The target is a DUF1330 domain-containing protein from Bacteroidota, possibly just one domain of it: MNLHNQISPTPDQLKALMALPKDQPVVMLNILKFNGEEGKAAYQRYLQNAMPFVKKSEGKLIWKGKALHTVIGDPDDQPDVFLLVEYPSIAHFLAMVADPGYQEVAKDRTLGLKYGGLIASGKDVAIW

Our starting binder is a nanobody: EVQLVESGGGLVQAGGSLRLSCVASGIDFSDSFLAWYRQPPGNERDWVATIVESYGLYADSVKGRFTVSRDNAKNTLYLQMNSLEPEDTATYYCWDAQSKIWGQGTLVTVSS

The predicted pose of the binder on its target:
Amino acid sequence: MNLHNQISPTPDQLKALMALPKDQPVVMLNILKFNGEEGKAAYQRYLQNAMPFVKKSEGKLIWKGKALHTVIGDPDDQPDVFLLVEYPSIAHFLAMVADPGYQEVAKDRTLGLKYGGLIASGKDVAIW
Amino acid sequence: EVQLVESGGGLVQAGGSLRLSCVASGIDFSDSFLAWYRQPPGNERDWVATIVESYGLYADSVKGRFTVSRDNAKNTLYLQMNSLEPEDTATYYCWDAQSKIWGQGTLVTVSS
């Protein structure tokens, strides 16, 4: 998986996201690499200012962790932080992203990241 | 050029109904992120409803009373407002999140 300089979805990625089932919880996996110390500060500002919008969309930060070491994979671009944010559905996530107030505060997310991978995953969905 | 034009606002008695329309041009309507917002007099613009494809999401204050829908053949977003209350008095705006364009707004006044 190549996350180099990836911060925003392509139009096709967004279209596919909009097509996911709307009656199931979704967990958004954030894979974050900060743009230096200034970028880390900008992301922290974004997270603080974005939290009201996350809560308005019934989102919940359910896990966060610092990347310590790449045990398997290419270590050349190890992320800094992982976040798991759960939403009642992908529609709740998209409603937040569509909000003009959220879009304003999200400028700091763009400024803060060297890359920001984002993967929608199913919660409690049979894997096997 | 993206344009959003709202219509259907007006004066209505409490308990009444109204249907707002937002006609869009210059966008790929079937793939658009569209939403309704409202601005009560002297207050900030508040989220009302968002539609993702055919799935509607609503603010708690309007759940069960308002229904958002779309007609892709007419490039039109609708807001059906039932059981209107004086607190629903506001200018209602259509928002396209991808182009970041607002409509001009349509005024809804609900009298007791």
């Amino acid at each position: 998986m190549n996350l180099h300089n990836q911060i925003s979805p392509t139009p096709d990625q967004l279209k596919a996201l909009m097509a996911l089932p709307k009656d199931q919880p979704v967990v958004m996996l954030n894979i974050l690499k900060f743009n230096g110390e200034e970028g880390k500060a900008a992301y922290q500002r974004y997270l603080q200012n974005a939290m009201p919008f996350v809560k308005k969309s019934e989102g919940k930060l359910i896990w966060k962790g610092k990347a310590l070491h790449t045990v398997i994979g290419d270590p050349d671009d190890q992320p800094d932080v992982f976040l798991l944010v759960e939403y009642p559905s992908i529609a709740h996530f998209l409603a937040m992203v569509a909000d003009p107030g959220y879009q304003e505060v999200a400028k700091d997310r763009t400024l803060g990241l060297k890359y920001g991978g984002l993967i929608a995953s199913g919660k409690d969905v049979a894997i096997w | 050029e993206v344009q959003l034009v709202e219509s259907g606002g007006g004066l209505v008695q409490a308990g009444g109904s109204l249907r707002l329309s937002c006609v869009a041009s210059g966008i790929d309507f079937s793939d658009s992120f569209l939403a309704w917002y409202r601005q009560p007099p002297g207050n900030e613009r508040d989220w009302v409803a968002t539609i993702v494809e055919s799935y509607g999401l609503y603010a708690d204050s309007v759940k069960g009373r308002f229904t958002v829908s779309r007609d892709n053949a007419k490039n039109t977003l609708y807001l059906q407002m039932n059981s209107l209350e004086p607190e629903d008095t506001a200018t209602y705006y259509c928002w396209d999140a991808q182009s970041k364009i607002w409509g001009q707004g349509t005024l809804v006044t609900v009298s007791s």

We number residues sequentially along each chain, not by an antibody scheme. The site is mostly helical. It offers a nonpolar surface made of the target's Leu14, Met18, Ala19, Ala91, Leu94, Ala95, Ala98 and Pro100, along with the polar Lys15, Lys56, His92 and Gln103. Loops contribute Lys22, Ser89 and Asp99. The nanobody meets this surface with all three CDRs and part of its framework.

Every structure and effect here is computed rather than measured. We compare each mutant with the current lead, which at first is the starting binder.

## Mutant 1: Ala97Val

We begin in CDR3, where the binder's Ala97 rests against the target's Ala98 and hydrogen-bonds through its backbone to Gln103. Changing it to valine is predicted to be very harmful. No reliable complex emerges, so we have no new contacts to inspect. A branched side chain may crowd a spot where the backbone needs to come close.

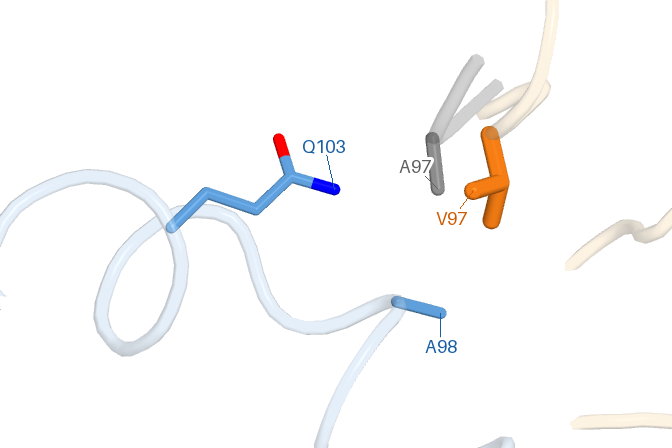
Ala97Val beside the target's Ala98 and Gln103, with the old side chain in gray, the new one in orange and target residues in blue. The close-ups each come from a single predicted structure, whose polar contacts are dashed; some don't hold up in repeat predictions, and the text doesn't count them.

## Mutant 2: Glu53Leu

In CDR2, Glu53 forms a salt bridge with the target's Lys22. With leucine in its place, predicted binding is sharply reduced, and the binder's placement becomes uncertain. Leucine cannot pair with a positive charge, which probably accounts for part of the loss.

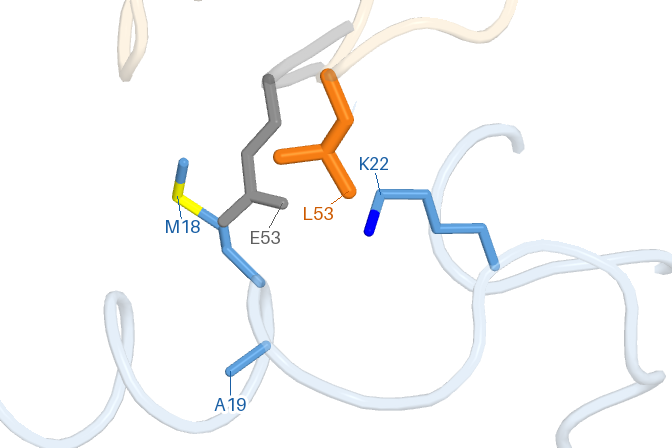
Glu53Leu with the target's Met18, Ala19 and Lys22.

## Mutant 3: Trp95Phe

Trp95, in CDR3, lies against the target's Pro100 and donates a hydrogen bond to the backbone of Ala98. The predicted effect of phenylalanine is strongly negative, and there is no dependable binding mode. Phenylalanine is still aromatic, but it is smaller and lacks the indole NH, so it likely cannot do both jobs.

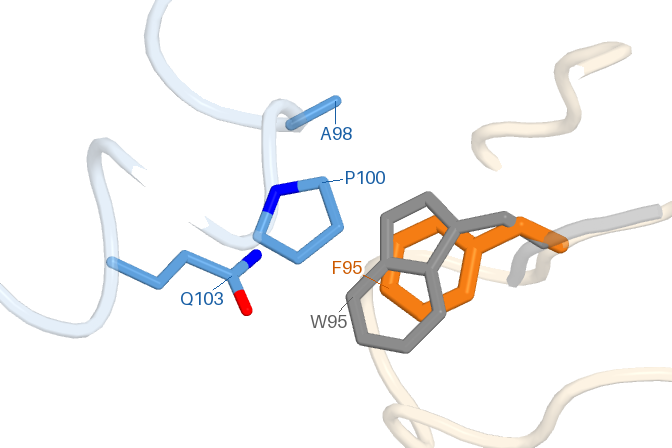
Trp95Phe with the target's Ala98, Pro100 and Gln103.

## Mutant 4: Tyr55Trp

Back in CDR2, Tyr55 sits against the target's Lys22 and Ala91. Tryptophan here is predicted to be very harmful, leaving no trustworthy model of the complex. Aromatic character alone is apparently not enough; the shape of the ring may matter too.

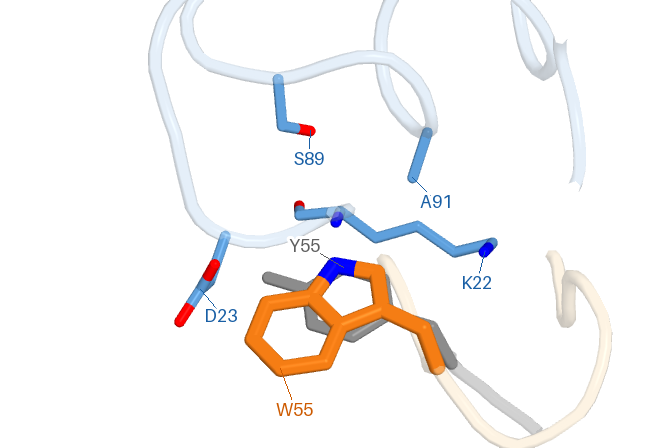
Tyr55Trp with the target's Lys22, Asp23, Ser89 and Ala91.

## Mutant 5: Val52Leu

Val52 of CDR2 nestles among the target's Met18, Lys22, Ala91 and Leu94. When it becomes leucine, predicted binding is reduced. Leu52 keeps the other partners but loses Met18, and the binder's Thr50 comes away from the target's Ala95. The extra carbon may nudge the loop out of a snug fit.

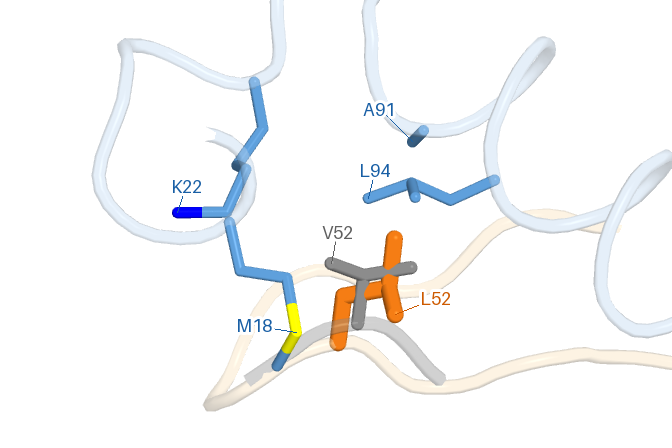
Val52Leu among the target's Met18, Lys22, Ala91 and Leu94.

## Mutant 6: Ser32Ala

Now we turn to CDR1, where Ser32 only grazes the target's Met18. Removing its hydroxyl is predicted to be helpful, and this mutant becomes the current lead. Alanine makes the same faint contact, while the binder's Gln98 newly reaches the target's Leu14. The local contacts don't explain the gain, though a subtle shift in the loop might.

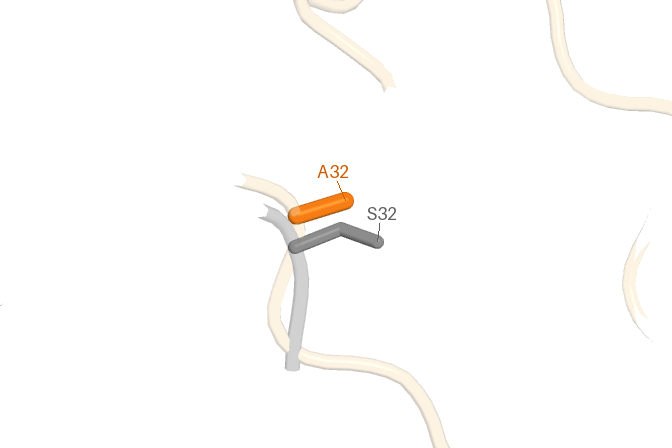
Ser32Ala, with no target residue near enough to be drawn.

## Mutant 7: Val52Ile

With Ala32 carried forward, we put isoleucine at Val52, which still touches the target's Met18, Lys22, Ala91 and Leu94. The predicted effect is negative. Ile52 retains all these partners, and the binder's Phe33 regains a contact with Met18 that the current lead lacks. So the contacts offer no explanation. As with leucine, an added carbon may be more than this space comfortably holds.

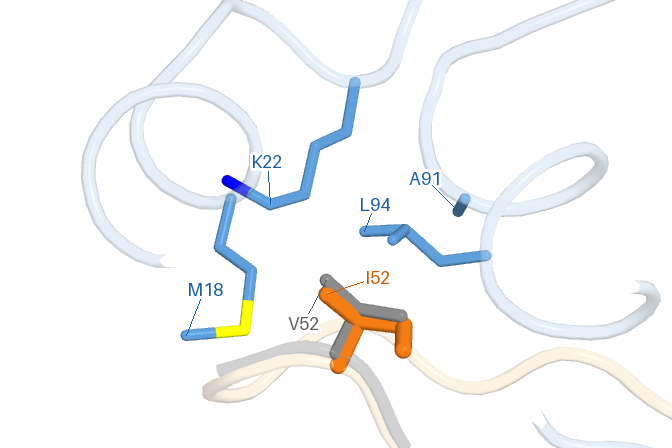
Val52Ile among the target's Met18, Lys22, Ala91 and Leu94.

## Mutant 8: Tyr55Asp

This edit swaps the CDR2 ring lying on the target's Lys22 and Ala91 for a short acid. Predicted binding is greatly reduced, and no convincing arrangement is found. A nearby lysine does not guarantee a useful salt bridge, and aspartate probably gives up the packing that tyrosine supplies.

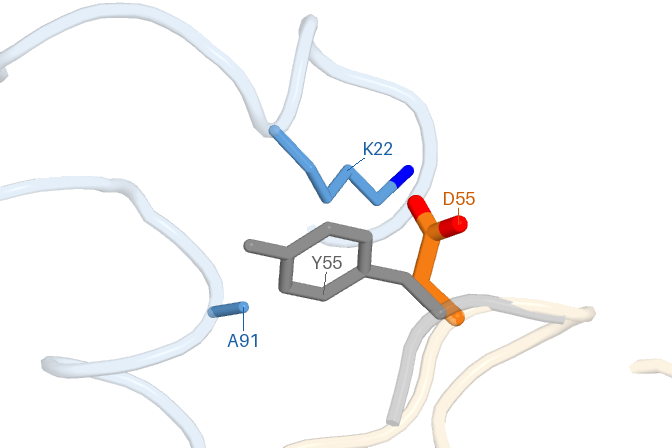
Tyr55Asp laid onto the earlier design's pose, with the target's Lys22 and Ala91.

## Mutant 9: Ala97Tyr

Next, tyrosine replaces the CDR3 alanine that touches the target's Ala98 and bonds through its backbone to Gln103. The predicted effect is strongly negative, with no reliable placement of the binder. Taken with valine, this suggests there is little room beyond a methyl group.

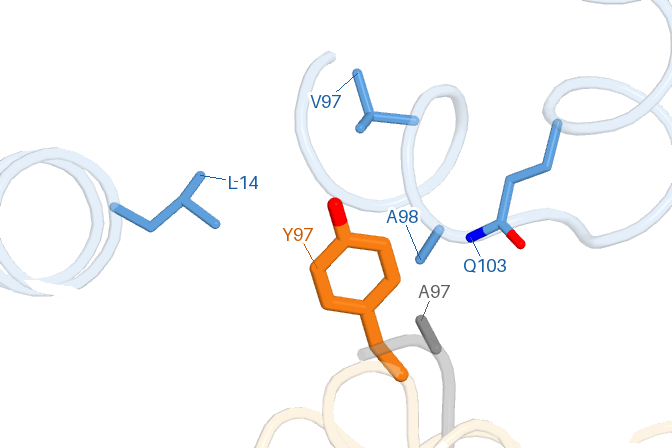
Ala97Tyr with the target's Leu14, Val97, Ala98 and Gln103.

## Mutant 10: Tyr55Trp

We see this edit again, now alongside Ala32, with Tyr55 still resting on the target's Lys22 and Ala91. Once more it is predicted to be very harmful, and the complex is uncertain. The CDR1 change evidently does not help the larger ring fit.

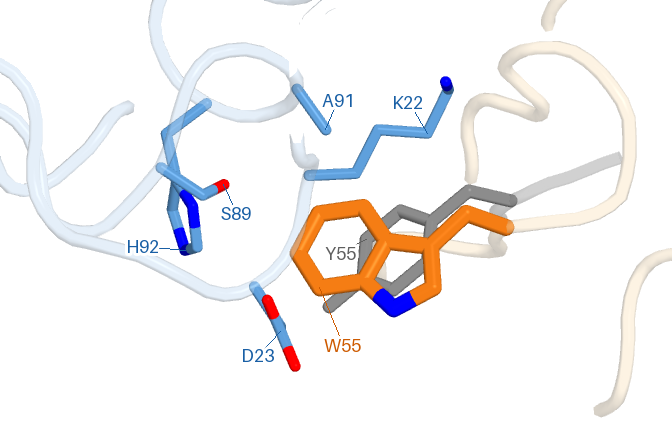
Tyr55Trp with the target's Lys22, Asp23, Ser89, Ala91 and His92.

## Mutant 11: Tyr55Arg

Here a long, positive side chain takes over from the tyrosine beside the target's Lys22 and Ala91. Predicted binding is much reduced. Arg55 does form a salt bridge with the target's Asp23, but the nanobody docks differently, and this residue leaves both old partners. The new charge pair apparently cannot make up for the original fit.

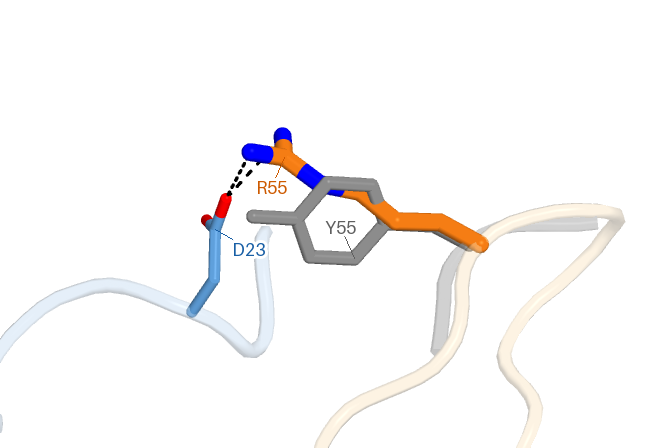
Tyr55Arg and the target's Asp23, with the old binder laid onto the new pose.

## Mutant 12: Glu53Asp

In the current lead, CDR2's Glu53 touches the target's Ala19 as well as pairing with Lys22. Shortening it to aspartate is predicted to be harmful. The salt bridge survives, but the Ala19 contact goes. The binder's Val52 also leaves Lys22, and its framework Tyr37 loses a hydrogen bond to the target's Asp99. Considering leucine too, we can infer that both charge and reach count here.

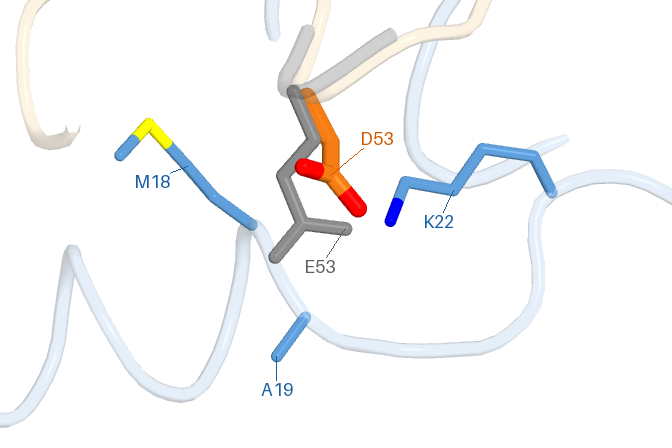
Glu53Asp with the target's Met18, Ala19 and Lys22.

## Mutant 13: Tyr55Glu

Glutamate, a longer acid than aspartate, now replaces the ring on the target's Lys22 and Ala91. The predicted effect is large and negative. Glu55 touches Lys22 without forming a salt bridge, and loses Ala91. Although the binder's Phe33 picks up Met18, its Tyr37 loses the bond to Asp99 and its Thr50 leaves Ala95. Across these substitutions, tyrosine's particular shape seems to help seat the binder.

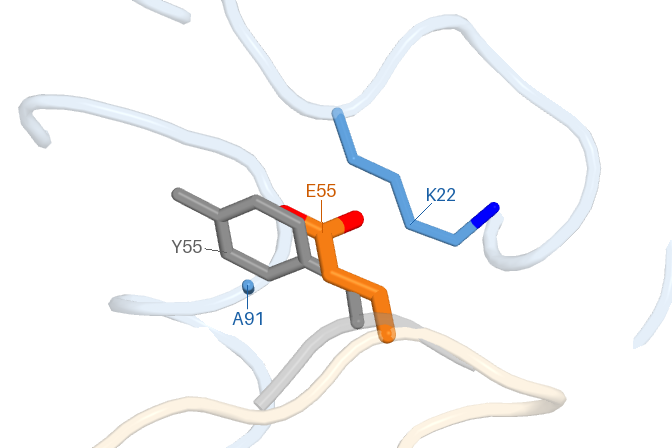
Tyr55Glu with the target's Lys22 and Ala91.

## Mutant 14: Leu57Asp

Further along CDR2, Leu57 covers the target's Ala91 and His92. With aspartate there, predicted binding is severely reduced, and we get no credible docking. The edit likely trades nonpolar packing for a charge that is costly to shield from water.

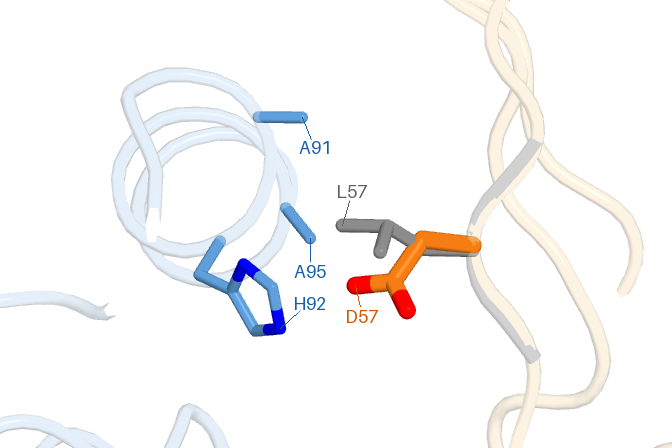
Leu57Asp laid onto the earlier design's pose, with the target's Ala91, His92 and Ala95.

## Mutant 15: Leu57Phe

What about phenylalanine in place of that same leucine, against the target's Ala91 and His92? This is also predicted to be very harmful, with no dependable complex. Being hydrophobic is not sufficient, it seems, and a rigid ring may be too bulky against this helix.

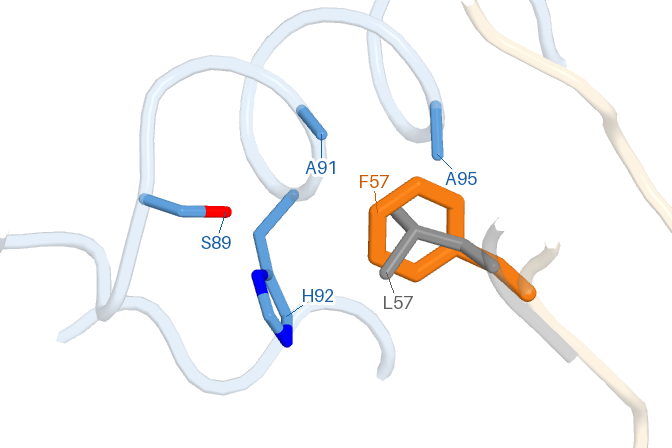
Leu57Phe with the target's Ser89, Ala91, His92 and Ala95.

## Mutant 16: Val52Asp

This edit puts an acid where CDR2's valine meets the target's Met18, Lys22, Ala91 and Leu94. Its predicted effect is strongly negative, and the binding mode is unresolved. Aspartate is close to valine in size, so the likely problem is a charge in mostly nonpolar surroundings.

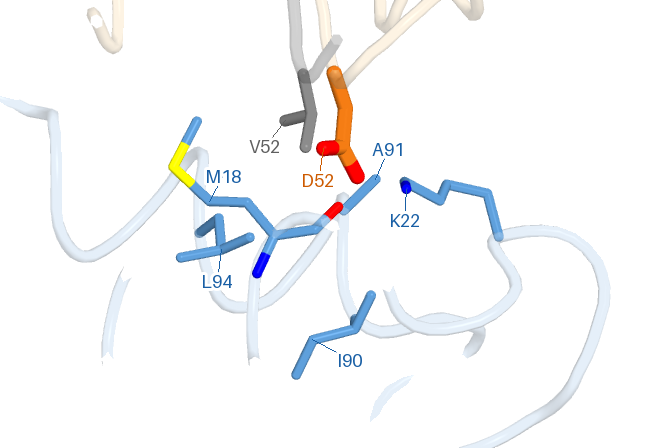
Val52Asp laid onto the earlier design's pose, with the target's Met18, Lys22, Ile90, Ala91 and Leu94.

## Mutant 17: Phe33Ile

In CDR1 of the current lead, Phe33 lies on the target's Leu94 and Ala98. With isoleucine, predicted binding is improved, and we carry the edit forward. Ile33 keeps Leu94 and exchanges Ala98 for Met18, while the binder's Val52 loses touch with Lys22. A compact, branched side chain may fit between the target's methionine and leucine better than a flat ring does.

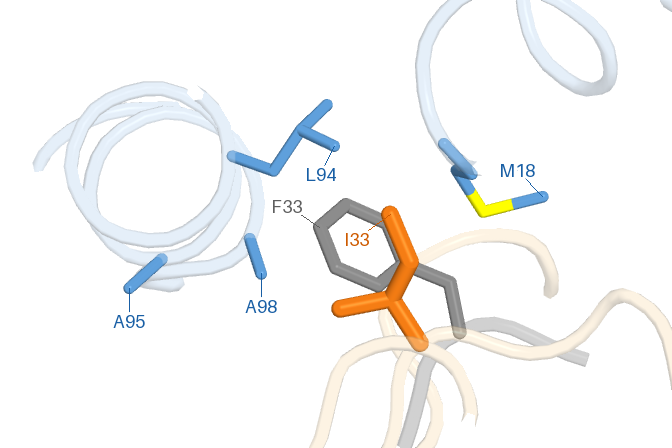
Phe33Ile with the target's Met18, Leu94, Ala95 and Ala98.

## What this target asks of a binder

Our best design overall is Ser32Ala/Phe33Ile: EVQLVESGGGLVQAGGSLRLSCVASGIDFSDAILAWYRQPPGNERDWVATIVESYGLYADSVKGRFTVSRDNAKNTLYLQMNSLEPEDTATYYCWDAQSKIWGQGTLVTVSS

Its predicted binding is greatly improved over the start, and its interface is modelled with confidence.

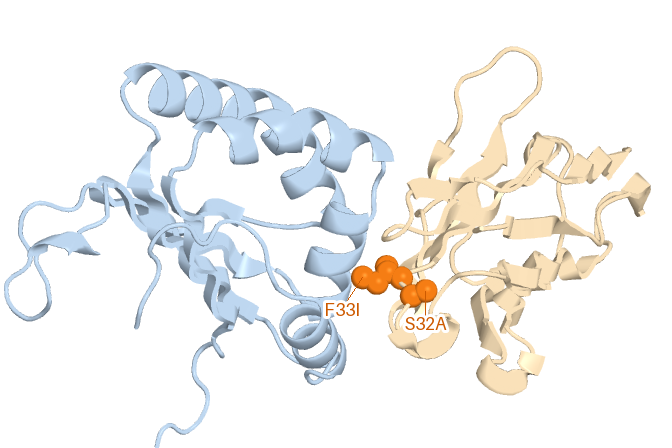
The final complex, with the target in pale blue, the binder in pale orange and the side chains changed by Ser32Ala/Phe33Ile as orange spheres.

The predictions favor closely fitted nonpolar side chains over the target's Met18, Ala91, His92 and Leu94. In the binder, that means isoleucine at 33, valine at 52 and leucine at 57, with alanine preferred to serine at 32. Around the target's Lys22, they favor glutamate at 53 for a salt bridge and tyrosine at 55 for packing that extends to Ala91. Near the target's Ala98, Pro100 and Gln103, they favor tryptophan at 95, which both packs and donates a hydrogen bond, and a small alanine at 97.

Other contacts persist in the model but are untested by edits. The binder's Asp31 pairs with the target's Lys15, Tyr37 bonds to Asp99, Trp47 rests on Lys56 and Thr50 on Ala95, and Tyr37 and Trp102 both meet Pro100.

The predictions argue against added bulk at binder positions 52, 55, 57 and 97, acids at 52 and 57, and either charge at 55. They also disfavor shortening or neutralizing Glu53, or giving up the indole of Trp95. On this surface, they favor a well-matched shape over a bigger side chain or an extra charge.